Q: The target is a glycerophosphodiester phosphodiesterase from Gammaproteobacteria.

Target sequence: MAFNFHQAEKGIVLANSHRGYSSCRPENTFPAFEAARLAGTHCIEIDIHLTADNQLVVTHDHRVDRVSTGQGFVEQLTYPQLLEFDFGMKYHPDFAGTRIPLLADVLRWAVKNGMGLIVEAKQRRRHDEFVAAMVAMLRELPEAISHIQMLGFNHALINRVKAHIPELALQVVTLERYNNQLAGG

Starting minibinder, our first template: MSVLERLYKRVEENSDKLKRIADNLGEDEISFFQILPLDEEYAVPARGVFNPKTGEVEILGPQKVRRKDLR

The two are predicted to dock like this:
């Protein structure tokens, strides 16, 4: 069944998890995504970067050091090199053997499982290559487009992707914050 | 009711569901996304964070947009 963010227009508040289920699983990995799905979330916020060999991978930092056994900048590593790193062991030995996800594989998982993805573009450089990779992937996976809401602080970059894929939904992040306390809280 | 009051009201109306999901996740807070319809042409998408234990809600970036632009 297709997921669509427009269901929120019917007054439904969509619960989402940041980087998957990161308090109990390694962030931005399939263990985290699957745990978030089983917990009942409607969508997952994930972060993406472009590798040296133009593959779109899912991880938050520009470097792999914090979350993996590897070292270095994602943009300077190829996907085969990234696959040599463990993205779960640093979190906990129970997750040893966890590998960095390809964005395309997360999209296929989301379509299969009826999940939404809030995809944050973290890309600082190589914007032409990033746009080309995103567009090529979405054209190969057209059924995934309704599952995506793309966002990033670089509004020009995400709008370049939308220009090629007009049906792609975007979120524009603003800095305005409003706080309150609900009754019975 | 103001737009902001309507956004808070929507979170309150969904608070039991959000609490159950936060509990399942083992999280004190749960992120959410909503779209408040205003009329046939306009709506207000907004992100937020809700803490079911304290009742605290943060609404992030509410912005009136044309509904056709949310496609």
């Amino acid at each position: 069944m297709a997921f669509n963010f427009h269901q929120a227009e019917k007054g439904i508040v969509l619960a989402n998890s940041h980087r998957g289920y990161s308090s109990c699983r390694p962030e931005n990995t399939f263990p985290a995504f699957e745990a978030a799905r089983l917990a009942g979330t409607h969508c997952i916020e994930i972060d993406i970067h472009l590798t040296a060999d133009n593959q779109l991978v899912v991880t938050h930092d520009h470097r792999v050091d914090r979350v993996s056994t590897g070292q270095g900048f994602v943009e300077q590593l190829t996907y085969p090199q990234l696959l040599e790193f463990d993205f779960g062991m640093k979190y906990h030995p129970d997750f040893a053997g966890t590998r960095i996800p390809l964005l395309a594989d997360v999209l296929r998982w989301a379509v299969k499982n009826g999940m939404g993805l809030i995809v944050e573009a973290k890309q600082r450089r190589r914007h032409d290559e990033f746009v080309a990779a995103m567009v090529a992937m979405l054209r190969e996976l057209p059924e995934a487009i309704s599952h995506i809401q793309m966002l990033g602080f670089n509004h020009a970059l995400i709008n370049r992707v939308k220009a090629h894929i007009p049906e792609l939904a975007l979120q524009v992040v603003t800095l305005e914050r409003y706080n309150n306390q609900l009754a019975g809280g | 009711m103001s737009v902001l009051e309507r956004l808070y009201k929507r979170v309150e109306e969904n608070s039991d569901k959000l609490k159950r999901i936060a509990d399942n996740l083992g999280e004190d807070e749960i992120s959410f996304f909503q779209i408040l319809p205003l009329d046939e042409e306009y709506a207000v998408p907004a992100r937020g964070v809700f803490n079911p234990k304290t009742g605290e809600v943060e609404i992030l970036g509410p912005q009136k947009v044309r509904r056709k632009d949310l496609r």

A: All structures and effects of swaps described here are inferred from computational predictions, not measured.

Q: Briefly, what does K17L/P52H/P62R do to binding?

A: No effect is predicted, so the template stays. Binder R62 trades proline's packing on target Y178 for a salt bridge with target E176. Binder L17 loses lysine's hydrogen bond to target V13 and only grazes target H42, while position 52 makes no lasting contact either way. Gains and losses may cancel.

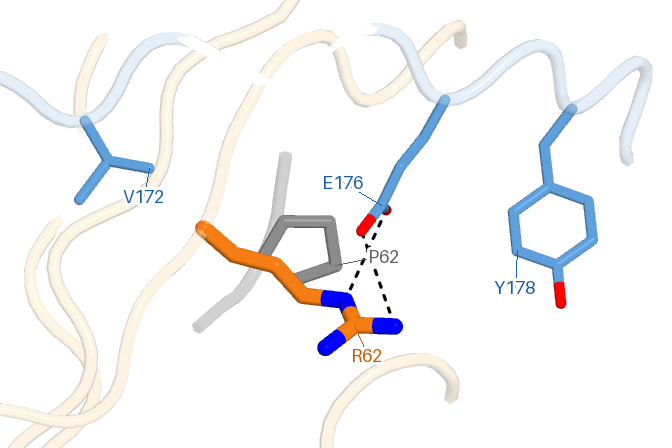
P62R near target V172, E176 and Y178, with the old side chain gray, the new one orange and target residues blue. Here and below, any dashes link polar atoms that lie close in one sampled model; only those that persist from model to model count as bonds in the text.

Q: Would you expect G55D to destabilise the complex?

A: No, predicted stability stays about the same, and the template stands. Binder D55 keeps glycine's backbone hydrogen bonding with target L182 and adds packing there, to no apparent benefit.

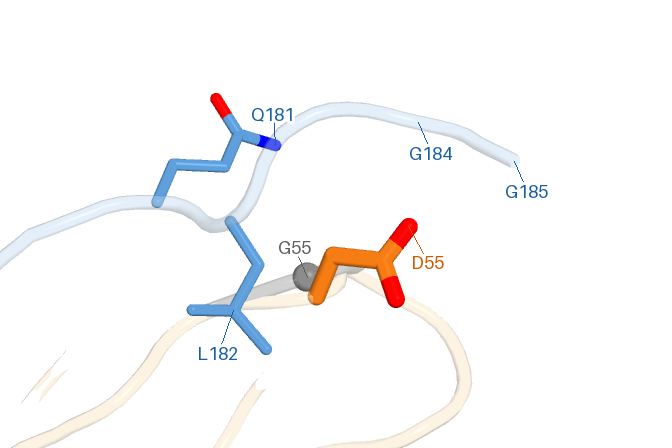
G55D near target Q181 and L182.

Q: Is K17M/F33H/L60I a stronger binder than the template, or a weaker one?

A: A stronger one, as modelled, and it becomes the template. Binder M17 packs on target V13 and H42, giving up lysine's hydrogen bond. Binder H33 keeps its backbone pairing with target L14, but leaves target F5, A8 and Q149 to pack on I118 and hydrogen-bond to N16. Histidine may suit this partly polar spot. Binder I60 rests on target R177 as leucine did. No single swap can take the credit.

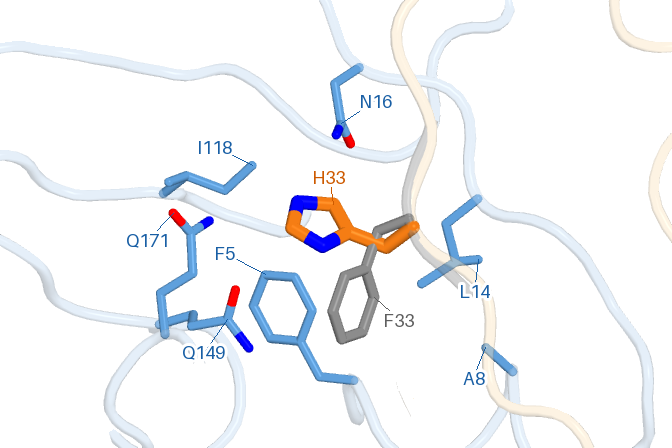
F33H among target F5, A8, L14, N16, I118 and Q149.

Q: Would replacing the template with I30Q/L70S improve our hit?

A: No, a large predicted setback, with no reliable binding arrangement. In the template, binder I30 packs on target A15, and binder L70 packs and hydrogen-bonds with target H6. Both swaps make hydrophobic positions polar, and either could be responsible.

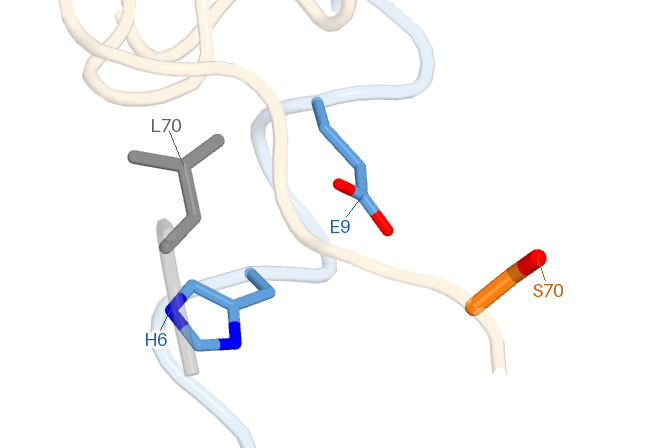
L70S overlaid on the template's pose, near target H6 and E9.

Q: Would E12M/S31L/F32L bind more weakly or more strongly?

A: Much more weakly, the prediction suggests, and its placement is uncertain. In the template, binder E12 touches target L182, binder S31 pairs backbones with target N16, and binder F32 packs on target V13. Altering neighbouring residues may unsettle the binder's first strand, but the swaps cannot be separated.

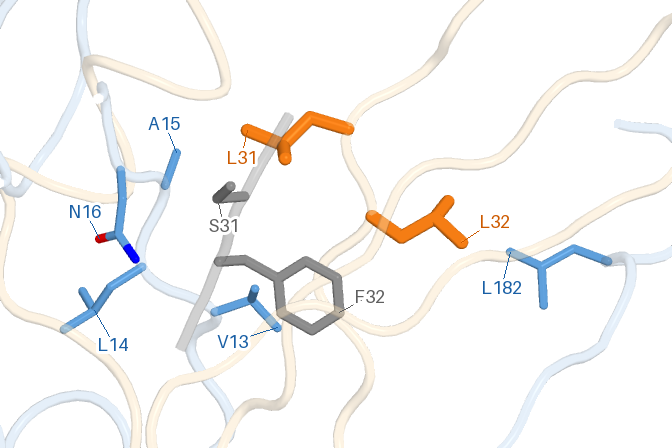
S31L and F32L overlaid on the template's pose, near target V13, L14, A15 and N16.

Q: And V11Y, what does it do to binding?

A: It impairs predicted binding. Binder V11 packs on target L182, whereas tyrosine finds no lasting contact, and neighbouring binder E12 also loses L182. The ring is probably too large where a compact, branched side chain fits.

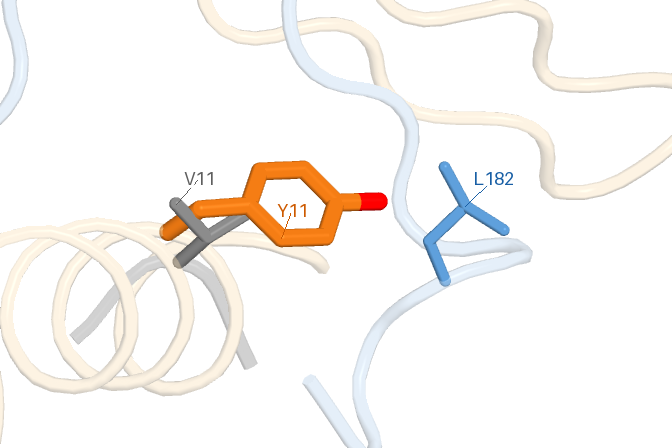
V11Y near target L182.

Q: Would you expect F32R/Q63N to destabilise the complex?

A: Yes, it is predicted to be greatly destabilised, with no dependable docking. Binder F32 packs on target V13 in the template, while binder Q63 only brushes target V172 and T174. Putting a charge in place of that ring is the likelier cause. Both designs replacing F32 fare badly, though neither isolates it.

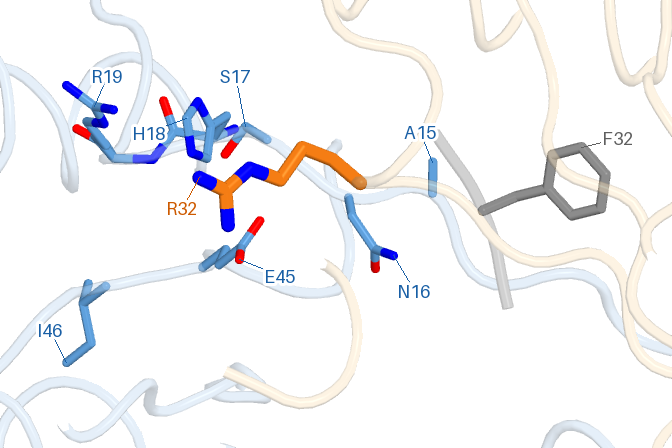
F32R overlaid on the template's pose, near target A15, N16, S17 and E45.

Q: Which describes L25R/I35E, a stronger binder or a weaker one?

A: A weaker one, by prediction. Binder R25 gains a hydrogen bond to target S17 but loses leucine's bond to target Y21 and packing on T41. Binder E35 hydrogen-bonds to target H6 but loses isoleucine's packing on target E9, whose like charge may repel it. The new bonds apparently do not repay the losses.

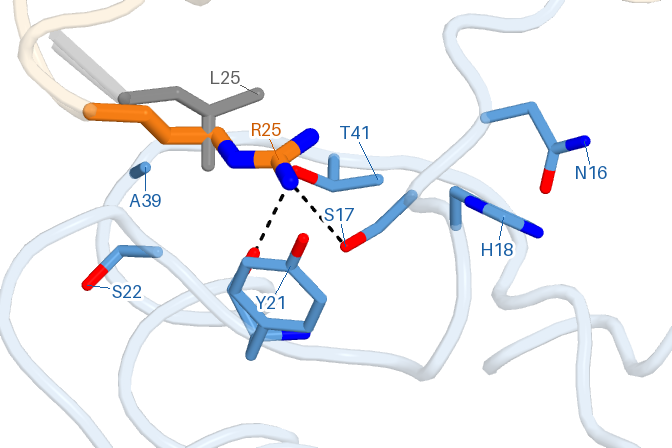
L25R near target S17, Y21, A39 and T41.

Q: Would moving to I30S/F50L be an improvement?

A: No, a severe predicted setback that leaves the binder's position unresolved. The swaps shrink binder I30, which packs on target A15, and binder F50, which packs on target L182. Again a polar residue at 30 accompanies a large loss, perhaps through the binder's own fold, but again it has company.

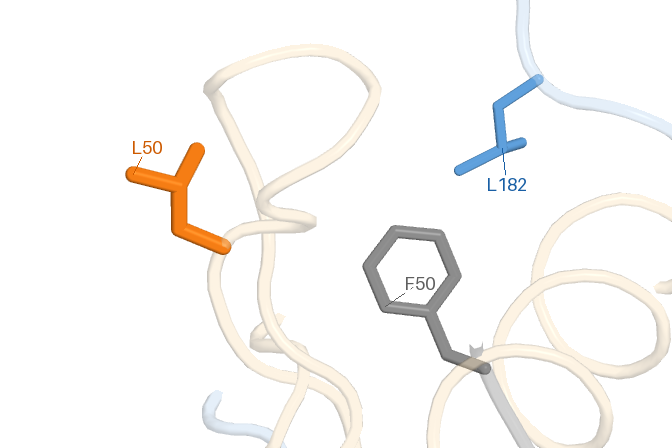
F50L overlaid on the template's pose, near target L182.

Q: Would R10L bind more weakly or more strongly?

A: More strongly, in the prediction, and it is the new template. Arginine packs only on target G11, while binder L10 also reaches target A8 and V13. This nonpolar patch plausibly prefers leucine to a charge. Nearby, binder N14 gains packing on target I12 and a hydrogen bond to target V13.

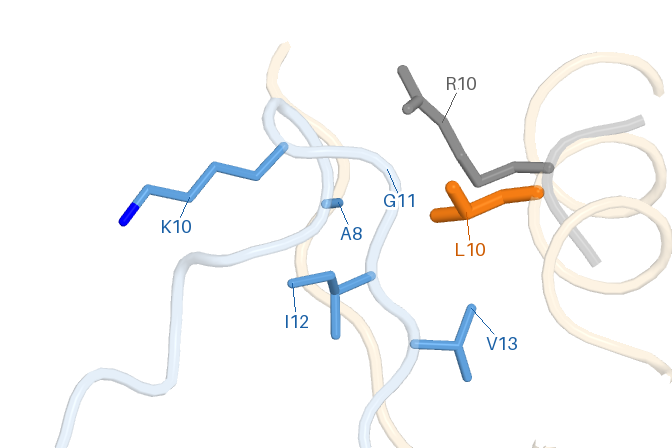
R10L near target A8, G11, I12 and V13.

Q: Briefly, Y8F and binding?

A: No predicted effect, so tyrosine stays. Binder F8 loses the hydrogen bond to target Y178's backbone, but extends its packing from target N180 to Y178 and N179. The hydroxyl seems dispensable.

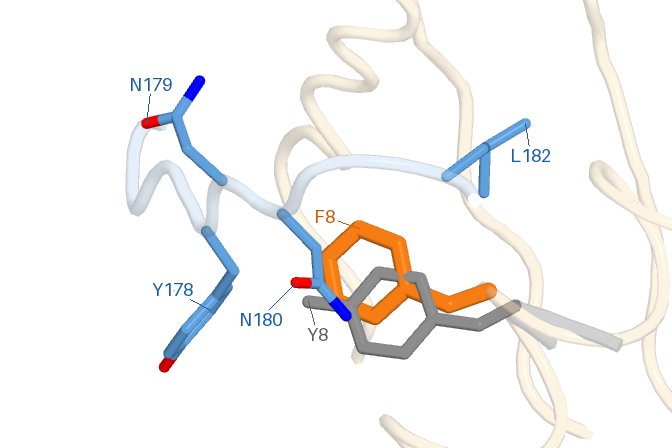
Y8F beside target Y178, N179 and N180.

Q: Would you expect L4Y to destabilise the complex?

A: Yes, it is predicted to be destabilised. Either side chain packs on target Y178, but with tyrosine, binder Y8 loses its hydrogen bond to that residue and binder P62 its packing there. The larger ring may crowd its neighbours.

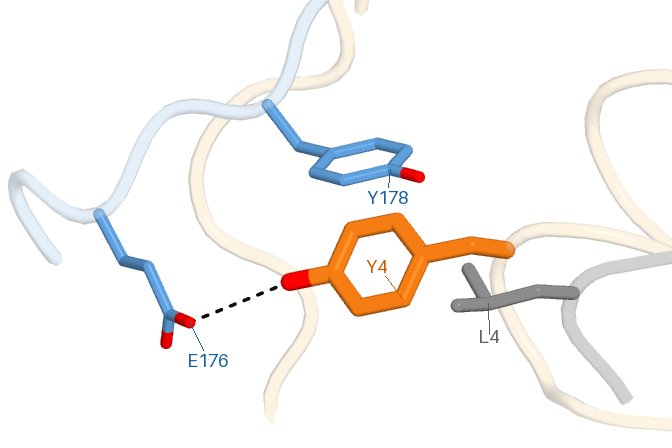
L4Y near target E176 and Y178.

Q: Is E13R/G61S the stronger binder or the weaker?

A: The stronger, as computed, and it takes over as template. Binder R13 packs on target G11, where glutamate had no stable contact. Binder S61 keeps glycine's backbone bonding with target E176 and adds hydrogen bonds to target V172's backbone and T174's side chain. A small hydroxyl seems well suited here, although either swap may drive the gain.

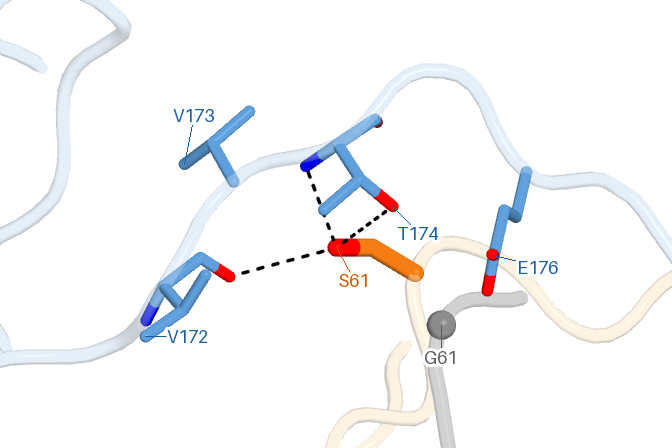
G61S beside target V172, T174 and E176.

Q: Would exchanging the template for I21K improve our hit?

A: No, it is predicted to be a lateral change, so isoleucine stays. Binder K21 still packs on target A15 and G40, losing T41 but hydrogen-bonding to G40's backbone. Lysine's long carbon chain probably stands in for isoleucine.

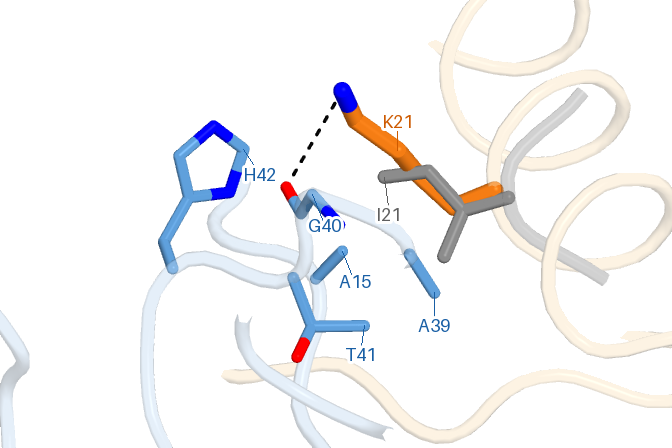
I21K near target A15, G40 and T41.

Q: Would V65R bind more weakly or more strongly?

A: More strongly, according to the prediction, and it is kept. Binder V65 has no persistent target contact, whereas arginine packs on target V172. It forms no salt bridge with the target, so reach may matter more than charge.

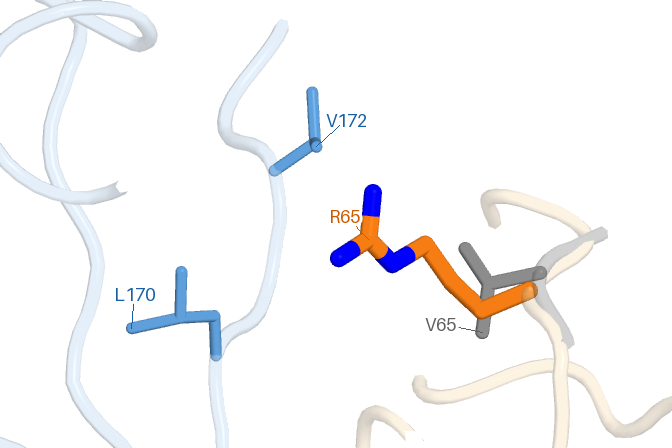
V65R near target L170 and V172.

Q: Which design is best overall?

A: The one carrying R10L/E13R/K17M/F33H/L60I/G61S/V65R. It is predicted to bind far better than the start, with a confidently modelled interface.

Final sequence: MSVLERLYKLVERNSDMLKRIADNLGEDEISFHQILPLDEEYAVPARGVFNPKTGEVEIISPQKRRRKDLR

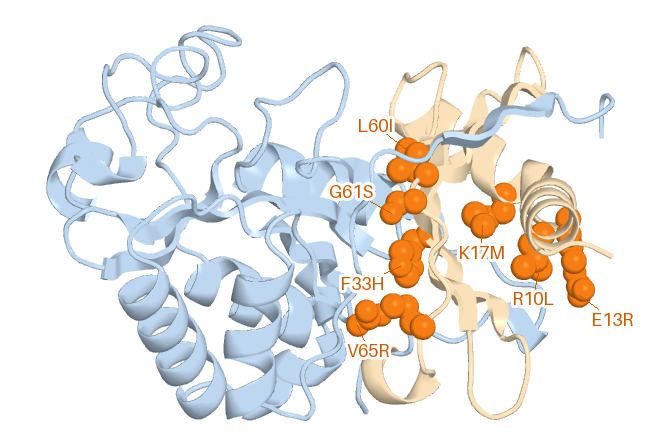
The final complex, target pale blue and binder pale orange, with side chains that differ from the start as orange spheres.

Q: What does this target want from a binder?

A: The predictions favor backbone pairing along two target stretches: binder 31 and 33 with target N16 and L14, and binder 55, 57, 59 and 61 with target L182, N180, Y178 and E176.

Around these, they favor leucine at binder 10 by target G11, compact V11 against target L182, leucine at 4 against target Y178, and arginine at 65 reaching target V172. Binder M17, H33, I60, R13 and S61 are favored too, but only as tested in groups. Binder 8 accepts tyrosine or phenylalanine, 21 isoleucine or lysine, and 55 glycine or aspartate.

They disfavor tyrosine at binder 4 and 11. On the evidence of combined swaps, they also argue against charges at 25 and 35 and, most sharply, against replacing hydrophobic I30, F32, F50 or L70. New hydrogen bonds or salt bridges alone do not ensure better predicted binding, especially when they cost existing packing.